User: The target is an AraC family transcriptional regulator from Nocardia, possibly a single domain of it: MSRAFGSKELPLQLRSDLESEGIVVFGPVGGSVAHRSYRTTLHYASSNWENIAAGTIAMSRRRLIVWGNGTALVDVPLGHPAVTMEHQGPERMLLEADDFAVNRSRTGWTTLMLRTIHAPRIIQVYAEGVGVQP

The starting antibody Fv is: VH: QVQLVQSGAEVKKPGSSVKVSCKASGYTYVRYTIHWVRQAPGQGLEWMGIIDMEDGQTYYNQRFKGRVTITADESTSTAYMELSSLRSEDTAVYYCARSKVGLFRLEYWGQGTLVTVSS VL: DIVMTQTPLSLSVTPGQPASISCRSSQSLLDSDGMTELHWYLQKPGQSPQLLIYKASFRFSGVPDRFSGSGSGTDFTLKISRVEAEDVGVYYCMQDKDLPFTFGQGTKLEIK

Here is the predicted structure of the unmutated complex.
Amino acid sequence: MSRAFGSKELPLQLRSDLESEGIVVFGPVGGSVAHRSYRTTLHYASSNWENIAAGTIAMSRRRLIVWGNGTALVDVPLGHPAVTMEHQGPERMLLEADDFAVNRSRTGWTTLMLRTIHAPRIIQVYAEGVGVQP
Amino acid sequence: QVQLVQSGAEVKKPGSSVKVSCKASGYTYVRYTIHWVRQAPGQGLEWMGIIDMEDGQTYYNQRFKGRVTITADESTSTAYMELSSLRSEDTAVYYCARSKVGLFRLEYWGQGTLVTVSS
Amino acid sequence: DIVMTQTPLSLSVTPGQPASISCRSSQSLLDSDGMTELHWYLQKPGQSPQLLIYKASFRFSGVPDRFSGSGSGTDFTLKISRVEAEDVGVYYCMQDKDLPFTFGQGTKLEIK
């Protein structure tokens, strides 16, 4: 019973894919995630904030993945125009992603408030890697 | 690099109308809204309204009592603001500003268009 | 309409010293998603406003880390840890919690 309740780790196949792409950053991540779904420009439904459990943040030469809660919370190409990330402290960052850009079945926003020792490097590499098209 | 370029300064007589354009370029994402904000000389910022560039949905600040009309031409990525029945107190710099759909912080601003209303 | 009140309306700061600007809203700006719908802008002399801080505490792209925002509910603060000459201008808070969106009246920062 024990593994069925707690195993939300990054899949080995995804780790292997990232290694073949060229890992730049890989490590644990904490924080929280929320979603905003909208029906019109001025009307939206908020999500609940959820803590990120068993979180991994990984950046390859092609993409950024935030894994947590048993799923890819974000999986975006470097430099994607619908994704922003900002410093919020030495080990803190905010990431906002347009859900349509990262999950074609939905519209809205995914917001990640992240704690990771890799925050400065992730933001630096993202800025240097700008050039990936939408 | 996102840029918002506005049409040039205008001098208008009371009772006339003005139409200011705002052209967006340097796209990184296509779903956005354009806001209009004005600033009378020596005064603060006043929000006038918003338009969704894709579906044309608008909302206007009721302070303008139906004198403002905001439109969009998605094919040219250009928004327009028309202010009618101009009065001397409408003398101001008019800014357009862009936000992502569903987020309303004004991330990028145009250079401003001075509209002077005098007889 | 949500009324946004800034204090002080003007301040003079010696270069290298900290500065603090307050913004108070007539209603809570906490949204149902747990985010605070309060943003800070700087308008430098002769320029358009530029976004500094969004959702009370997050720095926009390119904003130096000497700028920070804090607060929740109805009381918010923008701080500059060490004021530099390029920080002069008028600072505005803005809410986008409810339509119509509204700005504070502005705080003019000058160098002594």

Where does it sit?

Advisor: It covers a face of target strands bearing R36, Y38, E96, D98, W109 and M113, plus the loop at T41 and L42. All structures and binding effects here are computed, not measured. Numbering is sequential along each chain. Antibody residues are marked heavy-chain or light-chain, and unmarked residues are the target's. Each variant is compared with the reference, the best design so far.

User: Heavy-chain D52 hydrogen-bonds to T41, and light-chain S57 grazes Q88. Is binding preserved, improved or reduced following heavy-chain D52A/light-chain S57T?

Advisor: Improved, by prediction, so this becomes the reference. The alanine rests against T41, while the threonine makes no lasting contact. Heavy-chain Q57 and V101 also pick up T41, and heavy-chain I50 meets L42. A smaller side chain may let this target loop settle closer, but neither substitution is tested alone.

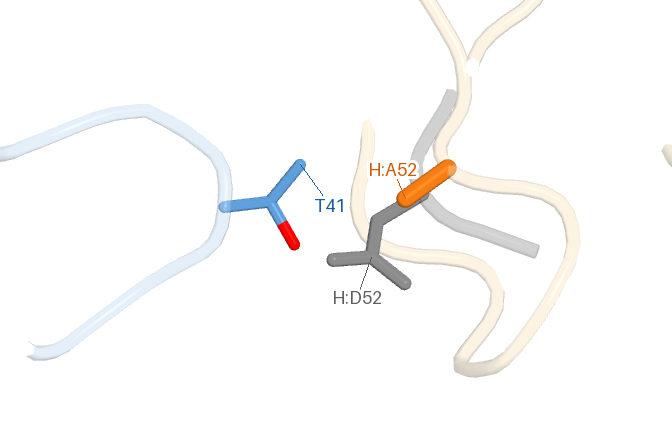
Heavy-chain D52A beside target T41, with the old side chain gray, the new one orange and target residues blue. Only one of the repeated predictions is pictured each time, with dashes for its possible hydrogen bonds; some don't hold up in repeat predictions, and the text doesn't count them.

User: Heavy-chain R31 forms a salt bridge with D98 and touches F100. Heavy-chain V101 lies against Y38 and T41, with a backbone hydrogen bond to W109. Could heavy-chain R31K/V101L boost affinity?

Advisor: No, predicted binding falls sharply. No reliable pose emerges, so contacts cannot explain the loss or show which substitution is responsible.

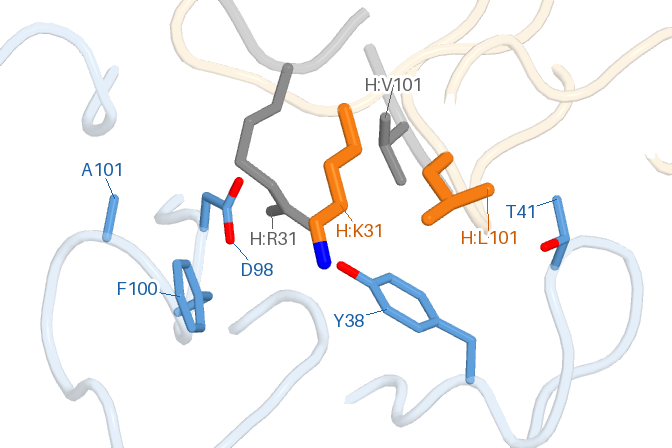
Heavy-chain R31K/V101L with target Y38, T41, D98 and F100.

User: Assess whether heavy-chain R31T alone, replacing that partner of D98, is likely to gain or lose affinity.

Advisor: It is predicted to lose affinity. The pose is again uncertain, but threonine is short and uncharged, so it plausibly cannot replace arginine's salt bridge.

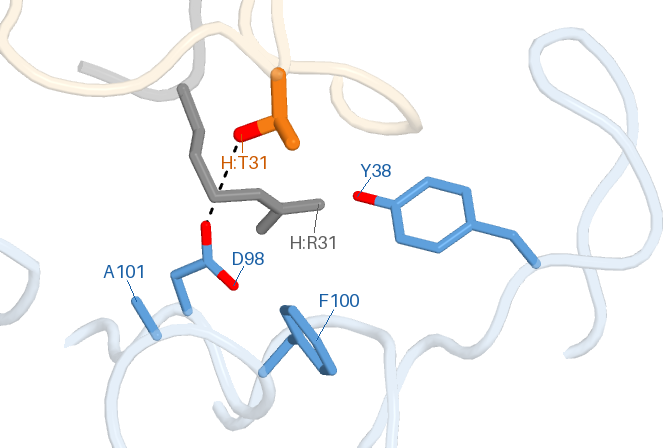
Heavy-chain R31T with target Y38, D98 and F100.

User: Light-chain S32 in CDR-L1 hydrogen-bonds to the S46 backbone. Is light-chain S32F expected to enhance or reduce affinity?

Advisor: It is expected to reduce it. The ring loses that bond and only brushes N48, although light-chain D33 gains a salt bridge to R36. A large hydrophobic group with little to bury against may be the cost.

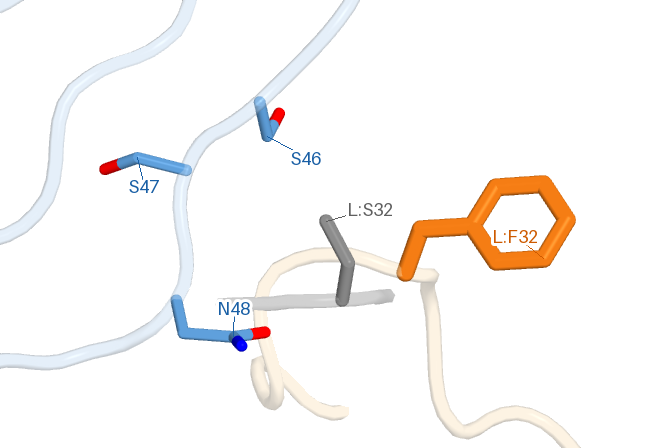
Light-chain S32F with target S46, S47 and N48.

User: Does light-chain S32Q, replacing the same hydrogen-bonding serine, do anything to binding at all?

Advisor: Not really, it is modelled as neutral, and the reference stays. Glutamine finds no stable partner, and heavy-chain R31 leaves F100. The serine's bond thus seems dispensable, which suggests that phenylalanine's bulk or hydrophobicity causes its penalty.

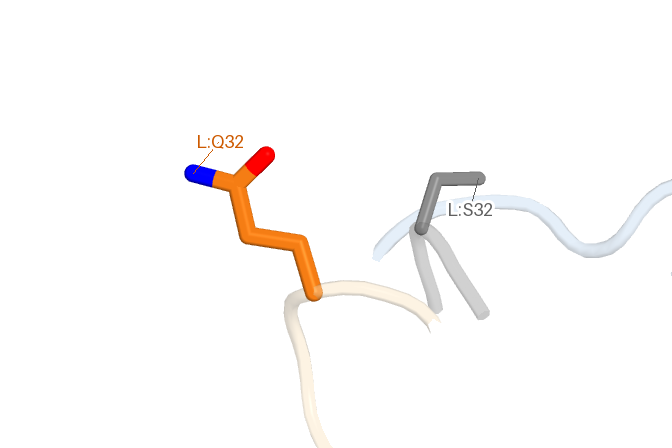
Light-chain S32Q, with the old binder overlaid on the new pose and no target residue near enough to draw.

User: Heavy-chain Y29 lies against P81, A82, D98 and W109 and hydrogen-bonds to D98. Is binding preserved, improved or reduced following heavy-chain Y29E?

Advisor: Reduced, in the prediction. Glutamate keeps only P81, which heavy-chain T28 no longer touches. Losing the ring's broad packing and its hydrogen bond probably hurts, and an acid is a poor neighbor for D98.

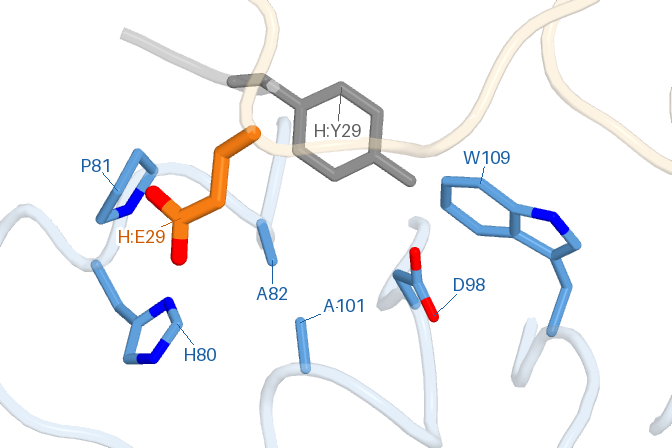
Heavy-chain Y29E with target P81, A82, D98 and W109.

User: Heavy-chain T28 touches P81. Heavy-chain Q57 hydrogen-bonds to the side chain and backbone of T41 and contacts L42. Could heavy-chain T28F/Q57H boost binding?

Advisor: No, it is predicted to reduce binding. Disturbing the T41 bonds is one possibility, but without a dependable pose or separate variants, the cause stays open.

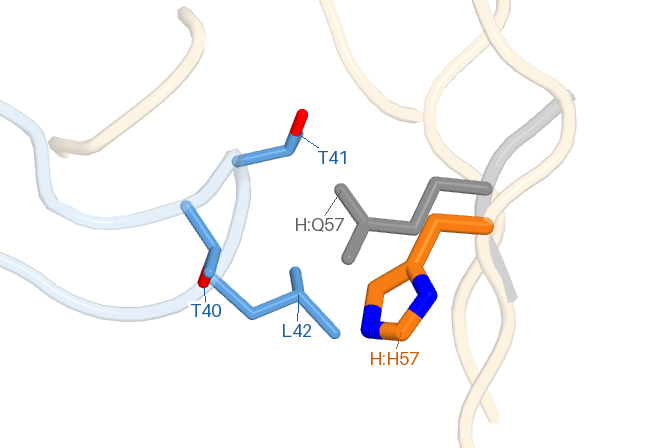
Heavy-chain Q57H with target T40, T41 and L42.

User: Light-chain R59 hydrogen-bonds to Q88 through its backbone. Assess whether light-chain R59H is likely to gain or lose affinity.

Advisor: Likely neither; computed affinity holds, and the reference is unchanged. Histidine keeps the bond, as one would expect of a main-chain contact.

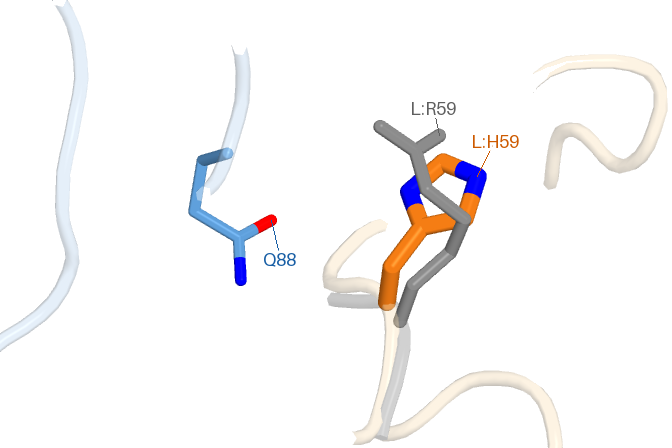
Light-chain R59H beside target Q88.

User: Light-chain M35 in CDR-L1 leans on W49. Is light-chain M35F expected to be affinity-enhancing or affinity-reducing?

Advisor: Expected to be enhancing, and it joins the reference. Phenylalanine trades W49 for A34, T111 and M113, while heavy-chain L103 loses contact with R36. The flat, rigid ring probably covers this largely nonpolar strand surface better than flexible methionine.

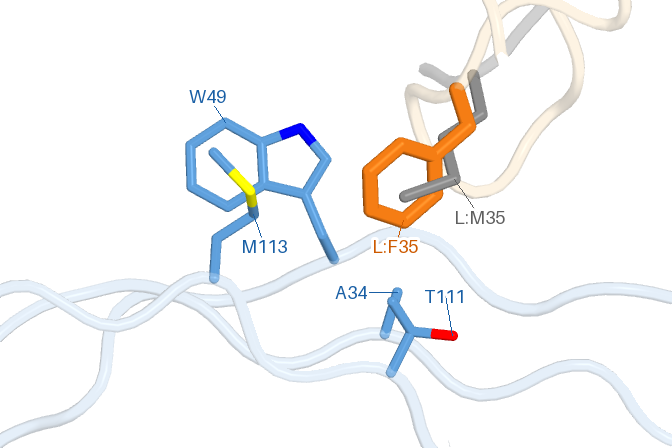
Light-chain M35F with target A34, W49, T111 and M113.

User: Light-chain F35 now covers that patch, and light-chain F60 skims E86. Does light-chain F35I/F60I do anything to binding?

Advisor: Yes, it weakens predicted binding. Light-chain I35 falls back on W49, while light-chain I60 still only skims E86. Losing the patch is the likelier cause, though the pair does not isolate it.

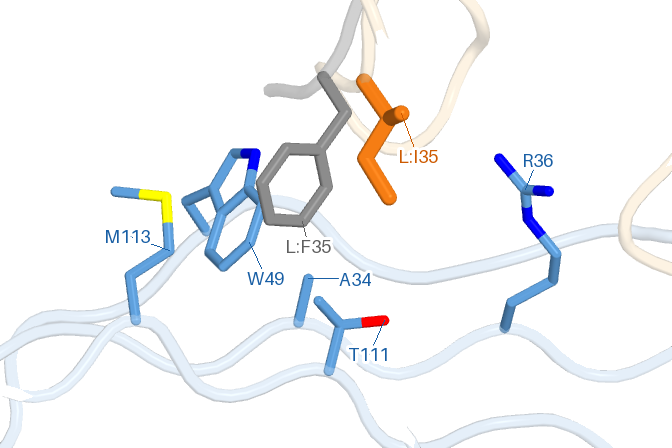
Light-chain F35I with target A34, W49, T111 and M113.

User: Light-chain L99 in CDR-L3 makes only glancing contact with L42. Is binding preserved, improved or reduced following light-chain L99Y?

Advisor: Improved, as modelled, and it is carried forward. Tyrosine lies against L42 and H43 and hydrogen-bonds to the L42 backbone. Heavy-chain E54 and D55 also gain contact with T41. A long aromatic side chain with a polar tip seems to suit this loop, offering both packing and a partner for its backbone.

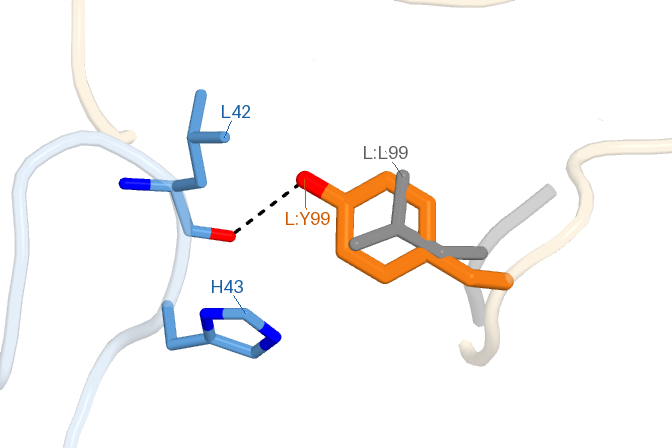
Light-chain L99Y with target L42 and H43.

User: Could light-chain Y99H, changing that ring against L42 and H43, boost affinity?

Advisor: No, computed affinity drops. Histidine keeps the hydrogen bond and the H43 contact but loses packing against L42, and heavy-chain A52, E54 and D55 lose theirs against T41. Despite new contacts with P81 and W49 elsewhere, the bond alone appears insufficient without the larger ring.

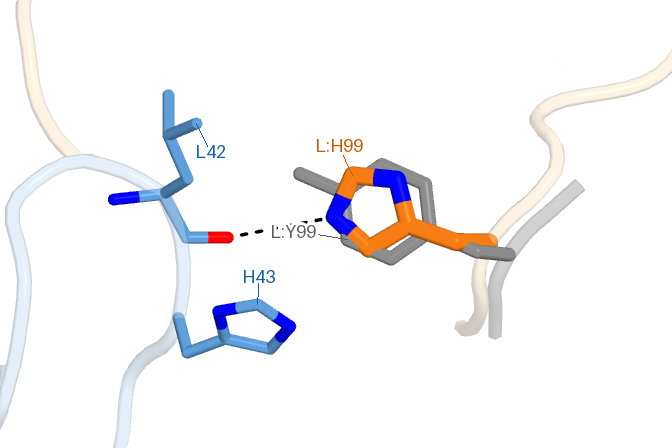
Light-chain Y99H with target L42 and H43.

User: In the current reference, light-chain R59 in CDR-L2 just brushes E86. Assess whether light-chain R59Y is likely to gain or lose affinity.

Advisor: It is predicted to gain, and becomes the reference. Tyrosine makes a backbone hydrogen bond to Q88 and also rests against it. Histidine, on an earlier reference, offers that bond without benefit, so the added packing is the likely advantage.

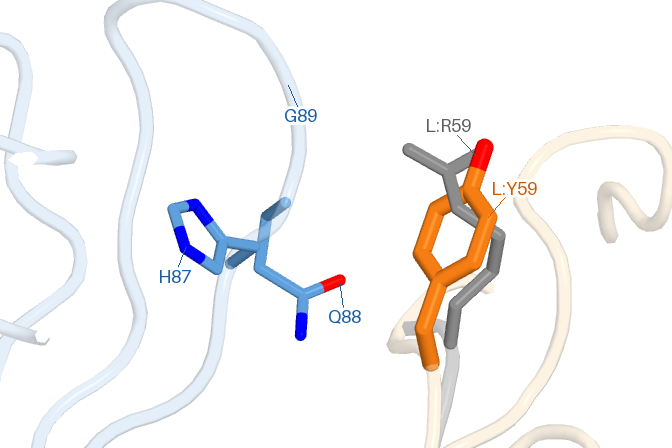
Light-chain R59Y with target H87, Q88 and G89.

User: Heavy-chain G102 and light-chain S61 make backbone hydrogen bonds to R36 and E86, respectively. Is heavy-chain G102K/light-chain S61G expected to enhance or reduce affinity?

Advisor: Expected to reduce it. The new glycine keeps the E86 bond. Lysine reaches Y38, W109 and the T40 backbone, but the R36 bond disappears, as does a backbone bond from heavy-chain V101 to Y38. A long side chain may displace CDR-H3, though either substitution could contribute.

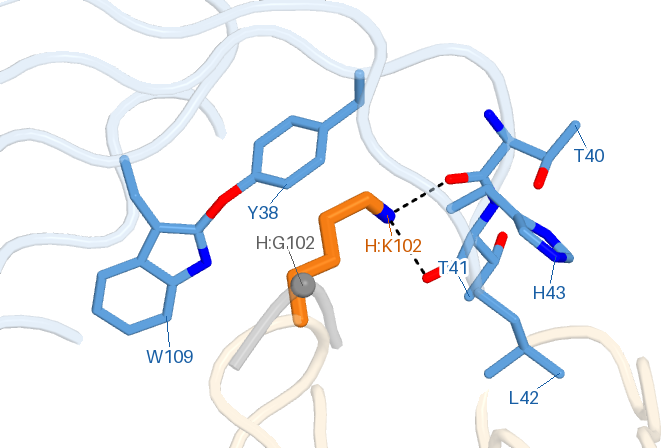
Heavy-chain G102K with target Y38, T40 and W109.

User: Heavy-chain L103 in CDR-H3 sits against W109. Does heavy-chain L103W do anything to binding at all?

Advisor: Yes, it is predicted to weaken it. Tryptophan keeps W109 and adds R36 and E96, while light-chain K55 swaps a repulsive approach to R36 for a salt bridge with E96. These apparently favorable contacts do not explain the loss.

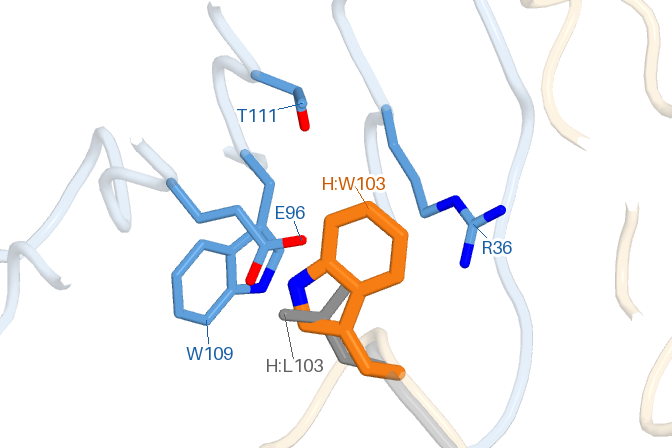
Heavy-chain L103W with target R36, E96 and W109.

User: Light-chain E37 forms a salt bridge with R36. Is binding preserved, improved or reduced following light-chain E37W?

Advisor: Preserved, in the prediction, so the reference stands. Tryptophan lies against R36, light-chain K55 pairs with E96, and light-chain D31 bonds to S47. These gains may offset losing the salt bridge, the heavy-chain G102 bond to R36 and some packing on Y38.

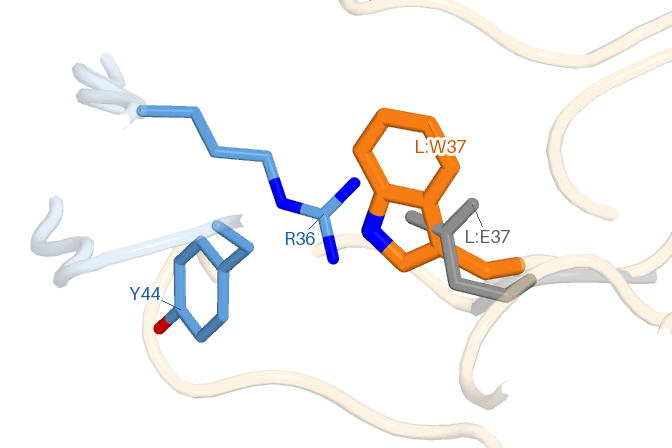
Light-chain E37W with target R36 and Y44.

User: Which design ranks highest overall?

Advisor: The one with heavy-chain D52A and light-chain M35F/S57T/R59Y/L99Y, predicted to bind far better than the start, with a confidently modelled interface: VH: QVQLVQSGAEVKKPGSSVKVSCKASGYTYVRYTIHWVRQAPGQGLEWMGIIAMEDGQTYYNQRFKGRVTITADESTSTAYMELSSLRSEDTAVYYCARSKVGLFRLEYWGQGTLVTVSS VL: DIVMTQTPLSLSVTPGQPASISCRSSQSLLDSDGFTELHWYLQKPGQSPQLLIYKATFYFSGVPDRFSGSGSGTDFTLKISRVEAEDVGVYYCMQDKDYPFTFGQGTKLEIK

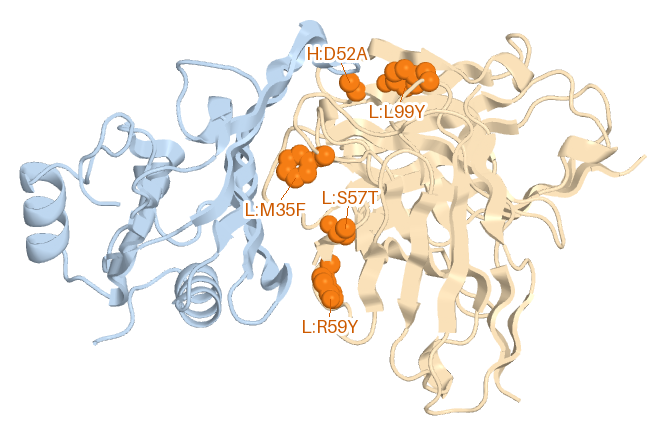
The final complex, with the target pale blue, the binder pale orange and side chains that differ from the start as orange spheres.

User: What does this target want from a binder?

Advisor: The predictions favor well-placed aromatic rings: light-chain F35 on T111 and M113, light-chain Y59 on Q88, light-chain Y99 at L42 and H43, and heavy-chain Y29 across A82, D98 and W109. They also favor heavy-chain R31 as the positive partner of D98, and possibly a small residue at heavy-chain 52 beside T41.

In the best model, heavy-chain V101 and G102 hold the strands through backbone bonds, and heavy-chain R105 pairs with E96. Light-chain D31, D33 and E37 surround R36 with negative charge, though the last tolerates tryptophan.

The predictions argue against an acid at heavy-chain 29, threonine at heavy-chain 31, phenylalanine at light-chain 32 and histidine at light-chain 99. They also discourage enlarging heavy-chain 101 to 103, although only position 103 is tested alone.